Stepwise swaps in a nanobody against a bacterial ERCC4 domain-containing protein

Target, a bacterial ERCC4 domain-containing protein: MRIIADTREQRVFTFSKYDAEVERATLPTADYSLPGFQDRVGIERKELGDLVGCLMGANRERFEKELRRLSAYELKAVVIEASMRDVADGLYRSEMKPHAVLQSVLAFQVRYGVPFLFCGDRAGAEYTTFWLLAKFMREIEMRFKTATKVQAPAKEAAA

Starting nanobody, numbered sequentially along the chain: QVQLQESGGGLVQPGGSLRLSCAASGFTFGKSVMSWVRQAPGEGREWVSSIFYKAGVTWYADSVKGRFTIARDNVKNTLYLLMDSLKSDDTAVYYCAKTTIGPGGVRFDYWGQGTQVTVSS

Predicted starting complex, target first:
Amino acid sequence: MRIIADTREQRVFTFSKYDAEVERATLPTADYSLPGFQDRVGIERKELGDLVGCLMGANRERFEKELRRLSAYELKAVVIEASMRDVADGLYRSEMKPHAVLQSVLAFQVRYGVPFLFCGDRAGAEYTTFWLLAKFMREIEMRFKTATKVQAPAKEAAA
Amino acid sequence: QVQLQESGGGLVQPGGSLRLSCAASGFTFGKSVMSWVRQAPGEGREWVSSIFYKAGVTWYADSVKGRFTIARDNVKNTLYLLMDSLKSDDTAVYYCAKTTIGPGGVRFDYWGQGTQVTVSS
């Protein structure tokens, strides 16, 4: 499976455990997408420190603009290289309280309809990113199969 | 008006090869998803393969994966299906279809008249 990683992503997943080929290209939003679906599929990767940083100060408005763009995508998620327990335990450098971090994540998930997935660690985030993209490609295949079963009969023979 | 004309079908022995072509006009071919769909005698339609308008994005039904290759020539506005290792189960009318992939599903918007492929010993 070909995966697009955004040119600005500095800590790119290699997907070395998976049947994947990584292509670097500029994406309109997010860090990972699929060829031909760059404006319909977007997976954003966040380390815990990055997540907390995006919730603070001027960065918050910029992050909300990104989430607003993602809200229109067919496949969208923020995959987090940490657990909810890591947040609750304050395992980050900022003074933002764990409750405020979790409340902001939940508020954004409701407001923008973008899932925030706490994947435990980097390996979990890579696993989740790969399989979300793979499941989307499988869904497109199933849509082809379904369409042949329910296709409109008026076009059975084109003149 | 959209026009799709399939060609290249015929009679072939098991294990043989065929190359189907589909000449397209009346739409922007280079910006359209294209598909092959087949229908065997007395059966419903079966999706075979699809190709996106951007490089190397293809899908294959499990029944043809590794044996069939979909390709397109955006200069000639032509869709191809290279069929290798043909089996009797591949006997069908093969249709070229202009396809839309939407959030709610896939539509085969237009299709041609089809070309007959017959695989028999």

Every structure and binding outcome here was computed, and none was measured.

1. The starting nanobody, as the first template, received Ser50→Met + Phe52→Leu in CDR2. Ser50 had rested against target Phe144, and Phe52 against target Gly36. With both swaps applied, predicted binding went down sharply. No reliable bound arrangement emerged, so there were no new contacts to read. Methionine may have needed more room than the small serine's site offered, though the leucine's share could not be separated.

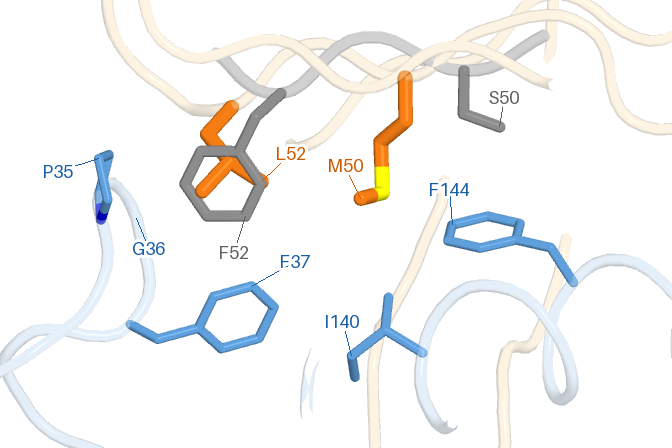
Ser50→Met + Phe52→Leu near target Gly36, Phe37 and Phe144, with old side chains gray, new ones orange and target residues blue. Dashes in these pictures mark polar contacts in a single prediction; the text follows the consensus of the predictions, so the two can differ.

2. Ser50→Arg + Arg107→Phe changed the same serine beside target Phe144, along with a CDR3 arginine that had grazed target Gln151. This binder was expected to bind far less avidly than the template. It could not be placed with confidence. A long, charged side chain against an aromatic, nonpolar patch was a plausible cause, since burying a charge means stripping away its water.

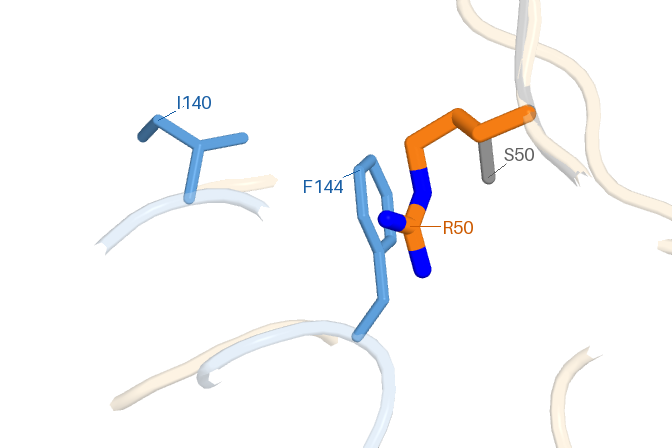
Ser50→Arg laid onto the template's pose, beside target Ile140 and Phe144.

3. Ser35→Phe + Phe52→Leu replaced a CDR1 serine at the edge of target Phe144 and the ring lying on target Gly36. The variant probably bound much less strongly, according to the prediction. Its position on the target was uncertain. Phe35 may have crowded the space around target Phe144, but Leu52, shared with step 1, was also a suspect.

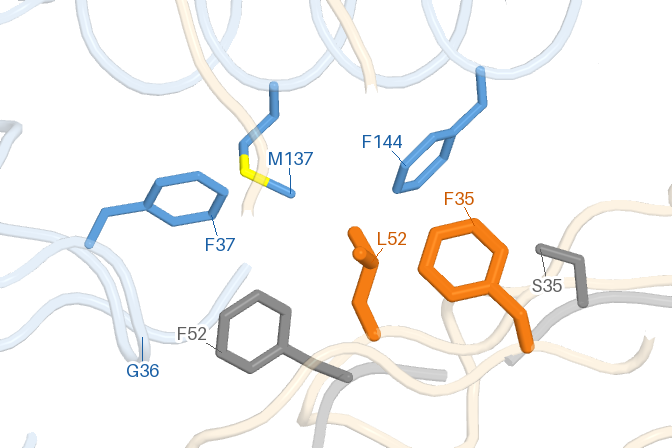
Ser35→Phe + Phe52→Leu with target Gly36, Phe37, Met137 and Phe144.

4. Trp59→Leu + Val106→Asp altered two nonpolar residues. Trp59 in CDR2 had covered target Phe37, Met137, Ile140, Glu141 and Phe144, while Val106 in CDR3 had met target Arg143, Phe144 and Ala147. Modelled engagement of the target waned drastically, and no convincing complex formed. Leucine probably could not cover the area of a tryptophan ring, and aspartate would have brought charge to a largely greasy contact.

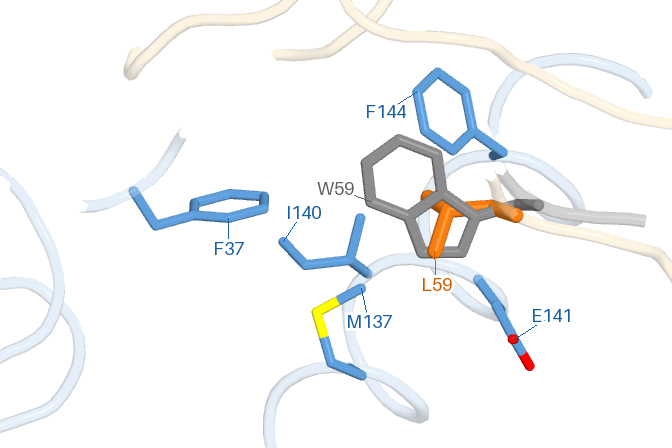
Trp59→Leu among target Phe37, Met137, Ile140, Glu141 and Phe144.

5. Trp59→Leu + Val106→Trp revisited those two residues, both of which had lain against the target helix carrying Phe144. With this pair, the binder's predicted interaction was far weaker than the template's. Again it had no dependable placement. Losing Trp59 was the simplest explanation for both steps, although a bulky tryptophan at 106 could have done its own damage.

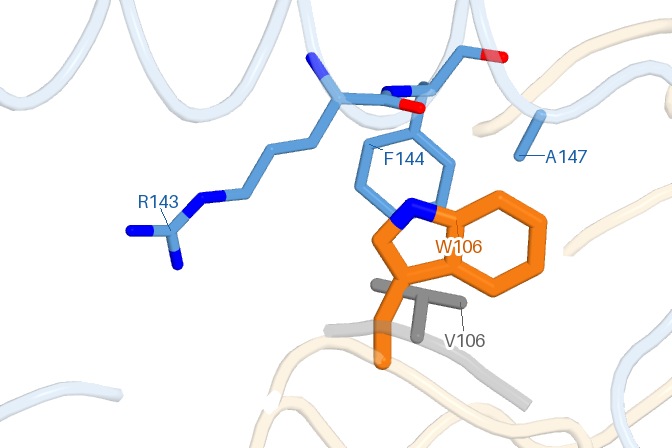
Val106→Trp beside target Arg143, Phe144 and Ala147.

6. Phe52→Gly + Thr99→Pro removed the ring on target Gly36 and changed a CDR3 threonine that had brushed target Phe144. Computed binding was roughly steady, and the template was kept. Gly52 made no lasting contact, but Pro99 settled on target Phe144. Binder Tyr53 reached target Gly36, binder Lys54 formed a salt bridge with target Glu23, and the backbone of binder Trp47 hydrogen-bonded to target Thr148. These gains may have offset the missing ring.

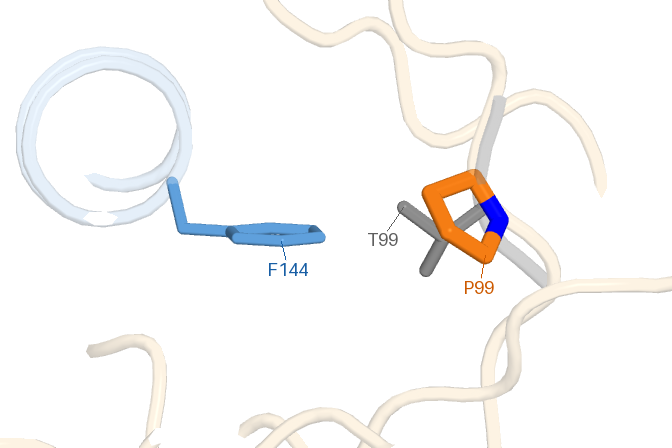
Thr99→Pro next to target Phe144.

7. Gly102→Leu + Tyr110→Trp both fell in CDR3. The Gly102 backbone had hydrogen-bonded to target Arg143, and Tyr110 had just reached target Lys155. With these swaps, predicted binding went up, and the variant became the template. Trp110 lay against target Lys155, while Leu102 skimmed target Arg40, Glu74 and Arg143. Binder Ala55 and Pro103 also gained contacts with target Pro35 and Glu74, respectively. The benefit may have come from the larger ring or from a better-seated loop.

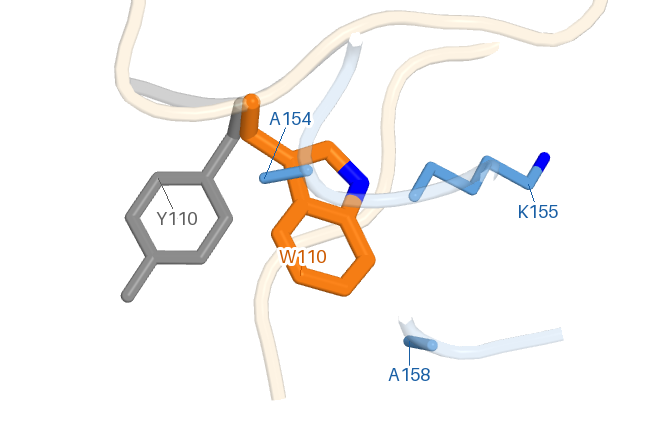
Tyr110→Trp with target Ala154, Lys155 and Ala158.

8. Val33→Ile + Lys54→Thr changed a CDR1 residue lightly touching target Phe144 and a CDR2 residue lightly touching target Gly36. The resulting binder was expected to bind far less avidly than the template. Neither new side chain held a contact. Binder Pro103 left target Glu74, and binder Phe108 lost a backbone hydrogen bond to target Gln151. Those CDR3 losses suggested a wider shift, but the local contacts did not explain so large a drop.

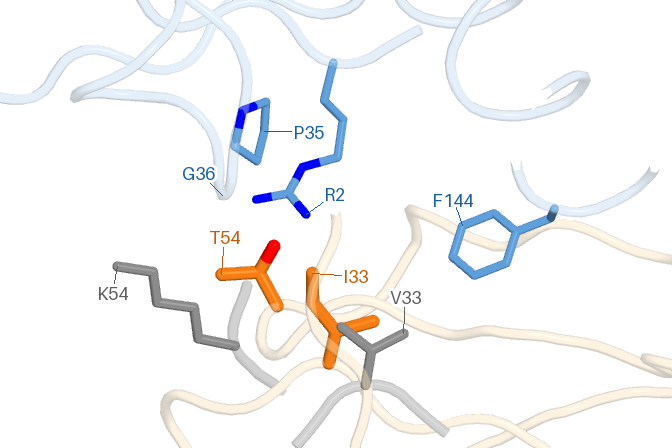
Val33→Ile + Lys54→Thr with target Arg2, Pro35, Gly36 and Phe144.

9. Phe52→His + Pro103→Arg replaced the ring then resting on target Gly36 and Phe37, and the CDR3 proline on target Glu74. The variant was predicted to bind more strongly and took over as the template. His52 stayed on target Gly36 and hydrogen-bonded to its backbone. Arg103 kept the contact with target Glu74 and bonded to the backbone of target Ala72 and Tyr73, despite the like charge of target Lys76 nearby. Polar side chains plausibly suited these exposed loop backbones, though neither swap was tested alone.

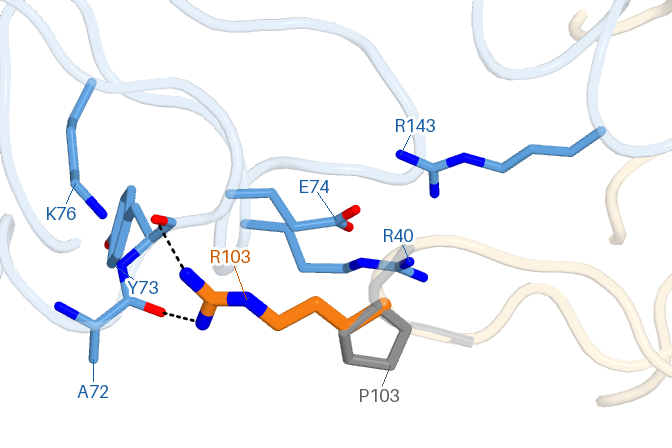
Pro103→Arg near target Ala72, Tyr73, Glu74 and Lys76.

10. Tyr53→Ile + Trp110→Tyr changed a CDR2 residue with no stable target contact and reverted the tryptophan, which by then lay on target Ala157. Modelled engagement intensified, making this the new template. Neither Ile53 nor Tyr110 touched the target consistently. Instead, binder framework residues Arg45 and Trp111 closed onto target Ala152, with Trp111 hydrogen-bonding to its backbone. The effect therefore looked indirect, perhaps because the smaller residue at 110 let the target's tail approach the framework.

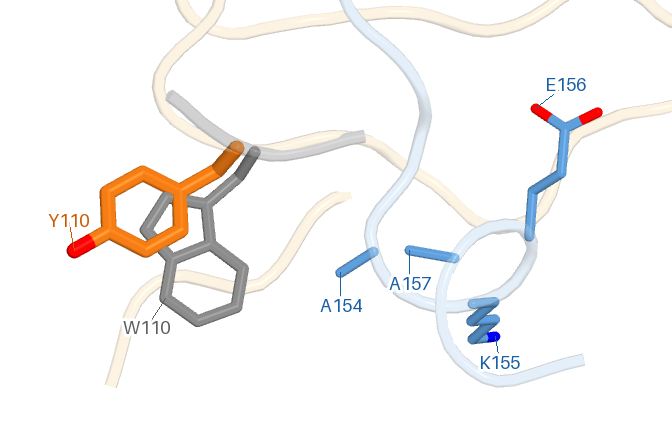
Trp110→Tyr with target Ala154, Lys155, Glu156 and Ala157.

11. His52→Asn + Val57→Thr swapped the CDR2 residues sitting on target Gly36 and Pro35, respectively. Carrying both, the binder formed a weaker predicted interaction than the template. Asn52 hydrogen-bonded to the backbone of target Pro35, Thr57 shifted to target Met137, and binder Trp111 lost its bond to target Ala152. The new hydrogen bond may not have repaid the loss of valine's nonpolar fit against the proline ring.

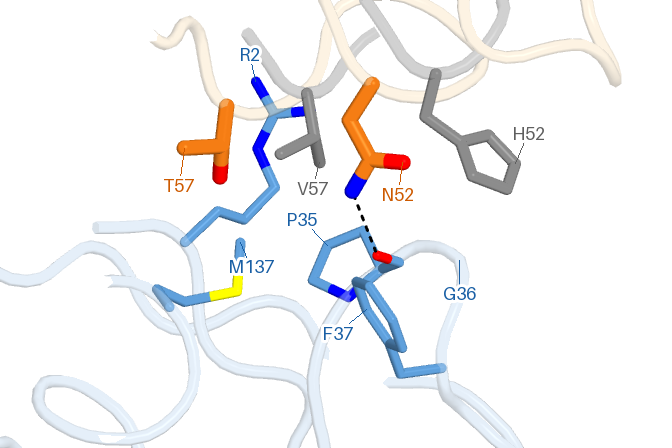
His52→Asn + Val57→Thr around target Pro35, Gly36 and Met137.

12. His52→Phe + Gly105→Thr changed the histidine on target Gly36 and a CDR3 glycine in glancing contact with target Arg143. Computed binding was about level, so the template stayed. Phe52 covered target Gly36 and Phe37, and Thr105 remained at the fringe of target Arg143. The bond from binder Trp111 to target Ala152 disappeared here too, suggesting that it was dispensable and that either ring could serve at 52.

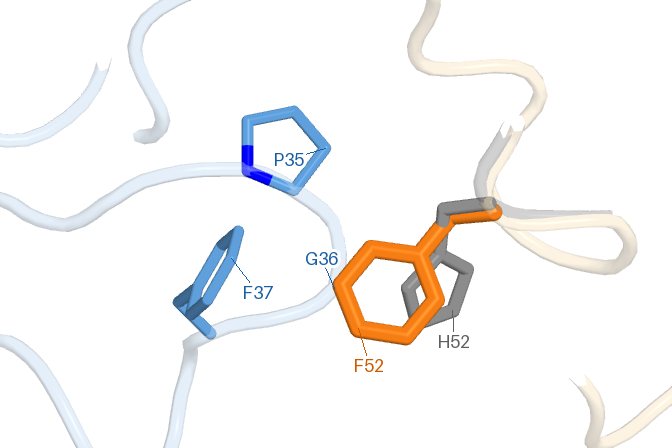
His52→Phe beside target Pro35, Gly36 and Phe37.

13. Arg103→Tyr + Arg107→Lys replaced two CDR3 arginines. The first had touched target Glu74 and bonded to the backbone of target Ala72 and Tyr73, while the second had brushed target Gln151. With both applied, predicted binding stayed essentially flat, and neither was kept. Tyr103 still lay on target Glu74, and Lys107 remained marginal. Either the backbone bonds mattered little, or relief from repulsion by target Lys76 balanced their loss.

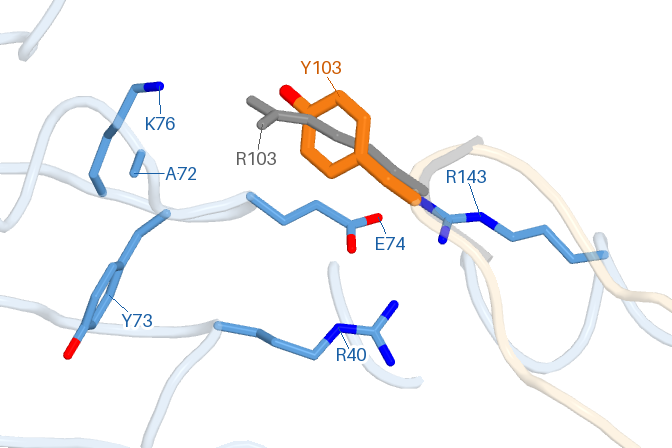
Arg103→Tyr near target Ala72, Tyr73, Glu74 and Lys76.

14. Val106→Gln + Arg107→Tyr changed adjacent CDR3 residues. Val106 had contacted target Arg143, Phe144 and Ala147 and made a backbone hydrogen bond to target Gln151, which Arg107 only grazed. This binder was expected to bind less avidly than the template. Gln106 bonded to the backbone of target Ile140 but left target Ala147, and Tyr107 lay across target Val150, Ala152 and Pro153. Binder Arg45 traded target Gln151 and Ala152 for Thr148, which binder Trp47 no longer touched. Disturbed packing along the helix apparently outweighed the gains, including a salt bridge from binder Lys65 to target Glu141.

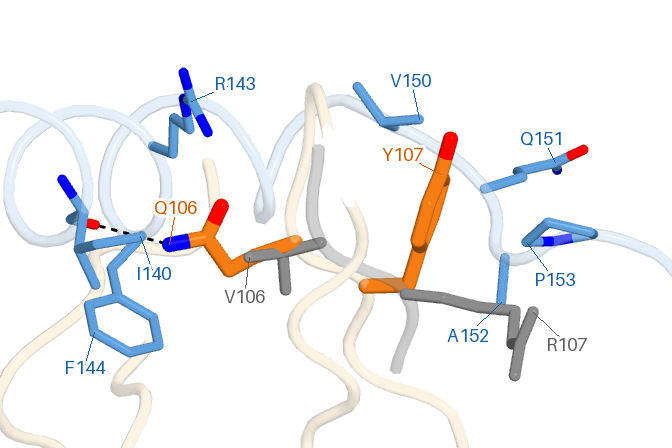
Val106→Gln + Arg107→Tyr with target Ile140, Arg143, Phe144 and Val150 through Pro153.

15. His52→Phe + Ile101→Leu changed the ring on target Gly36 and a CDR3 isoleucine. Ile101 had nestled against target Phe37, Ile140 and Phe144, with its backbone bonded to target Arg40. The variant probably bound less strongly, as modelled. Phe52 added target Phe37, but Leu101 kept only target Phe37 and Ile140. Binder Leu102 lost its backbone bond to target Arg143, and binder Trp111 left target Ala152. Binder Lys65 paired with target Glu141 but approached the like-charged target Arg138. Since Phe52 had been tolerated in step 12, leucine's different branching was the likelier cause.

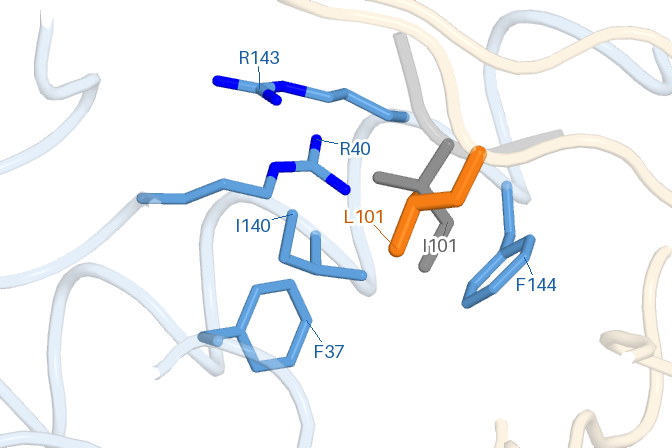
Ile101→Leu among target Phe37, Arg40, Ile140, Arg143 and Phe144.

16. Ser50→Trp + Ile101→Lys replaced two residues that had both pressed on target Phe144. Predicted engagement waned steeply. Trp50 spread over target Phe37, Met137, Ile140 and Phe144, while Lys101 held no contact. Binder Trp59 gained a hydrogen bond to target Glu141 but lost target Phe37, Ile140 and Phe144, and binder Leu102 moved onto the two phenylalanines. The new tryptophan seemed to displace Trp59, and lysine's charge probably suited the nonpolar patch poorly.

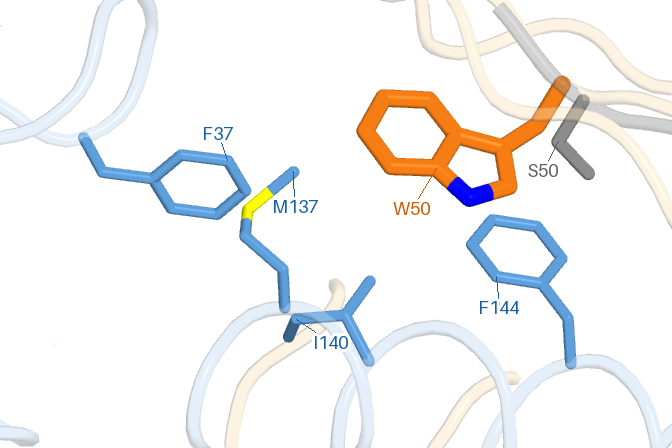
Ser50→Trp with target Phe37, Met137, Ile140 and Phe144.

17. Ser35→Asp + Val57→Asp changed the serine bordering target Phe144 and the valine on target Pro35. When both were applied, computed binding went down a long way, with no trustworthy complex to inspect. Each carboxylate would have faced a nonpolar target residue, probably giving up water without a compensating partner.

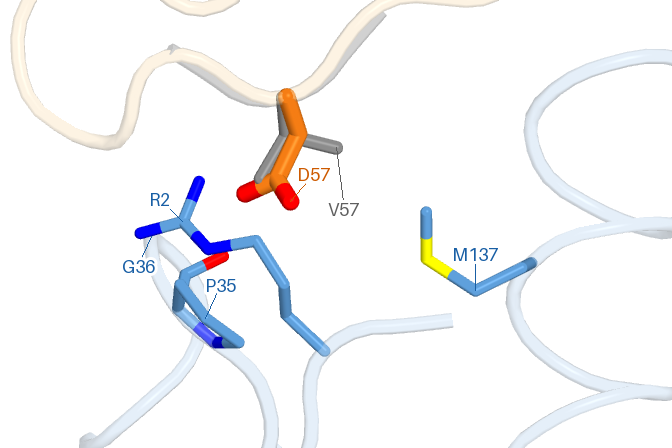
Val57→Asp laid onto the template's pose, near target Arg2, Pro35, Gly36 and Met137.

18. Ser35→Asp + Gly105→Pro replaced residues in faint contact with target Phe144 and Arg143, respectively. Predicted binding was much lower, and the binder found no well-defined placement. Asp35, shared with step 17, may again have put charge too near target Phe144. Proline could also have blocked a CDR3 shape that glycine and threonine allowed.

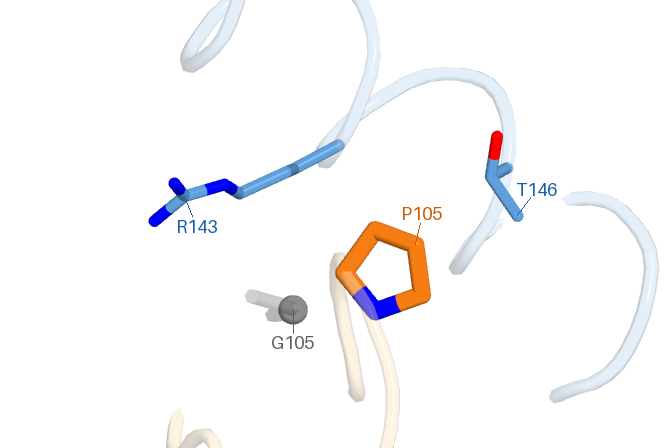
Gly105→Pro laid onto the template's pose, near target Arg143 and Thr146.

The best design overall was the template from step 10, which was predicted to bind far better than the start. It carried Phe52→His + Tyr53→Ile + Gly102→Leu + Pro103→Arg, with position 110 back at tyrosine.

Final nanobody: QVQLQESGGGLVQPGGSLRLSCAASGFTFGKSVMSWVRQAPGEGREWVSSIHIKAGVTWYADSVKGRFTIARDNVKNTLYLLMDSLKSDDTAVYYCAKTTILRGGVRFDYWGQGTQVTVSS

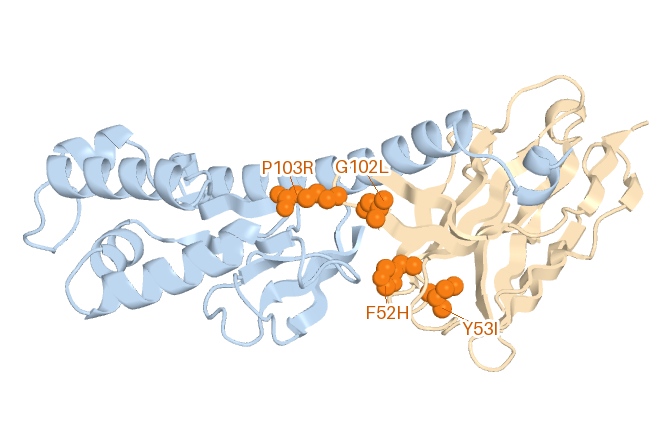
The whole final complex, with the target pale blue, the binder pale orange and side chains that differ from the start as orange spheres.

The predictions favored a binder that fitted nonpolar side chains around target Phe144, its helix and the neighboring Phe37. On the binder, that meant a broad aromatic at Trp59, beta-branched residues at Ile101 and Val106, and small ones at Ser35 and Ser50. Binder Val37, Trp47 and Phe108 extended the contact to target Thr148, though they were never varied.

Around that core, the predictions favored binder Val57 on target Pro35, histidine or phenylalanine at binder position 52 against target Gly36, and arginine or tyrosine at binder position 103 against target Glu74. The best design also let binder Arg45 and Trp111 meet the target's tail around Ala152. Its Ile53 and Leu102 arrived with predicted gains but offered little direct packing.

The changes to avoid in the binder appeared to be bulk or charge at 35 and 50, a smaller residue at 59, polar residues at 57 and 106, and altered shape or charge at 101. Because every swap came in a pair, these preferences remained inferences from the computed comparisons.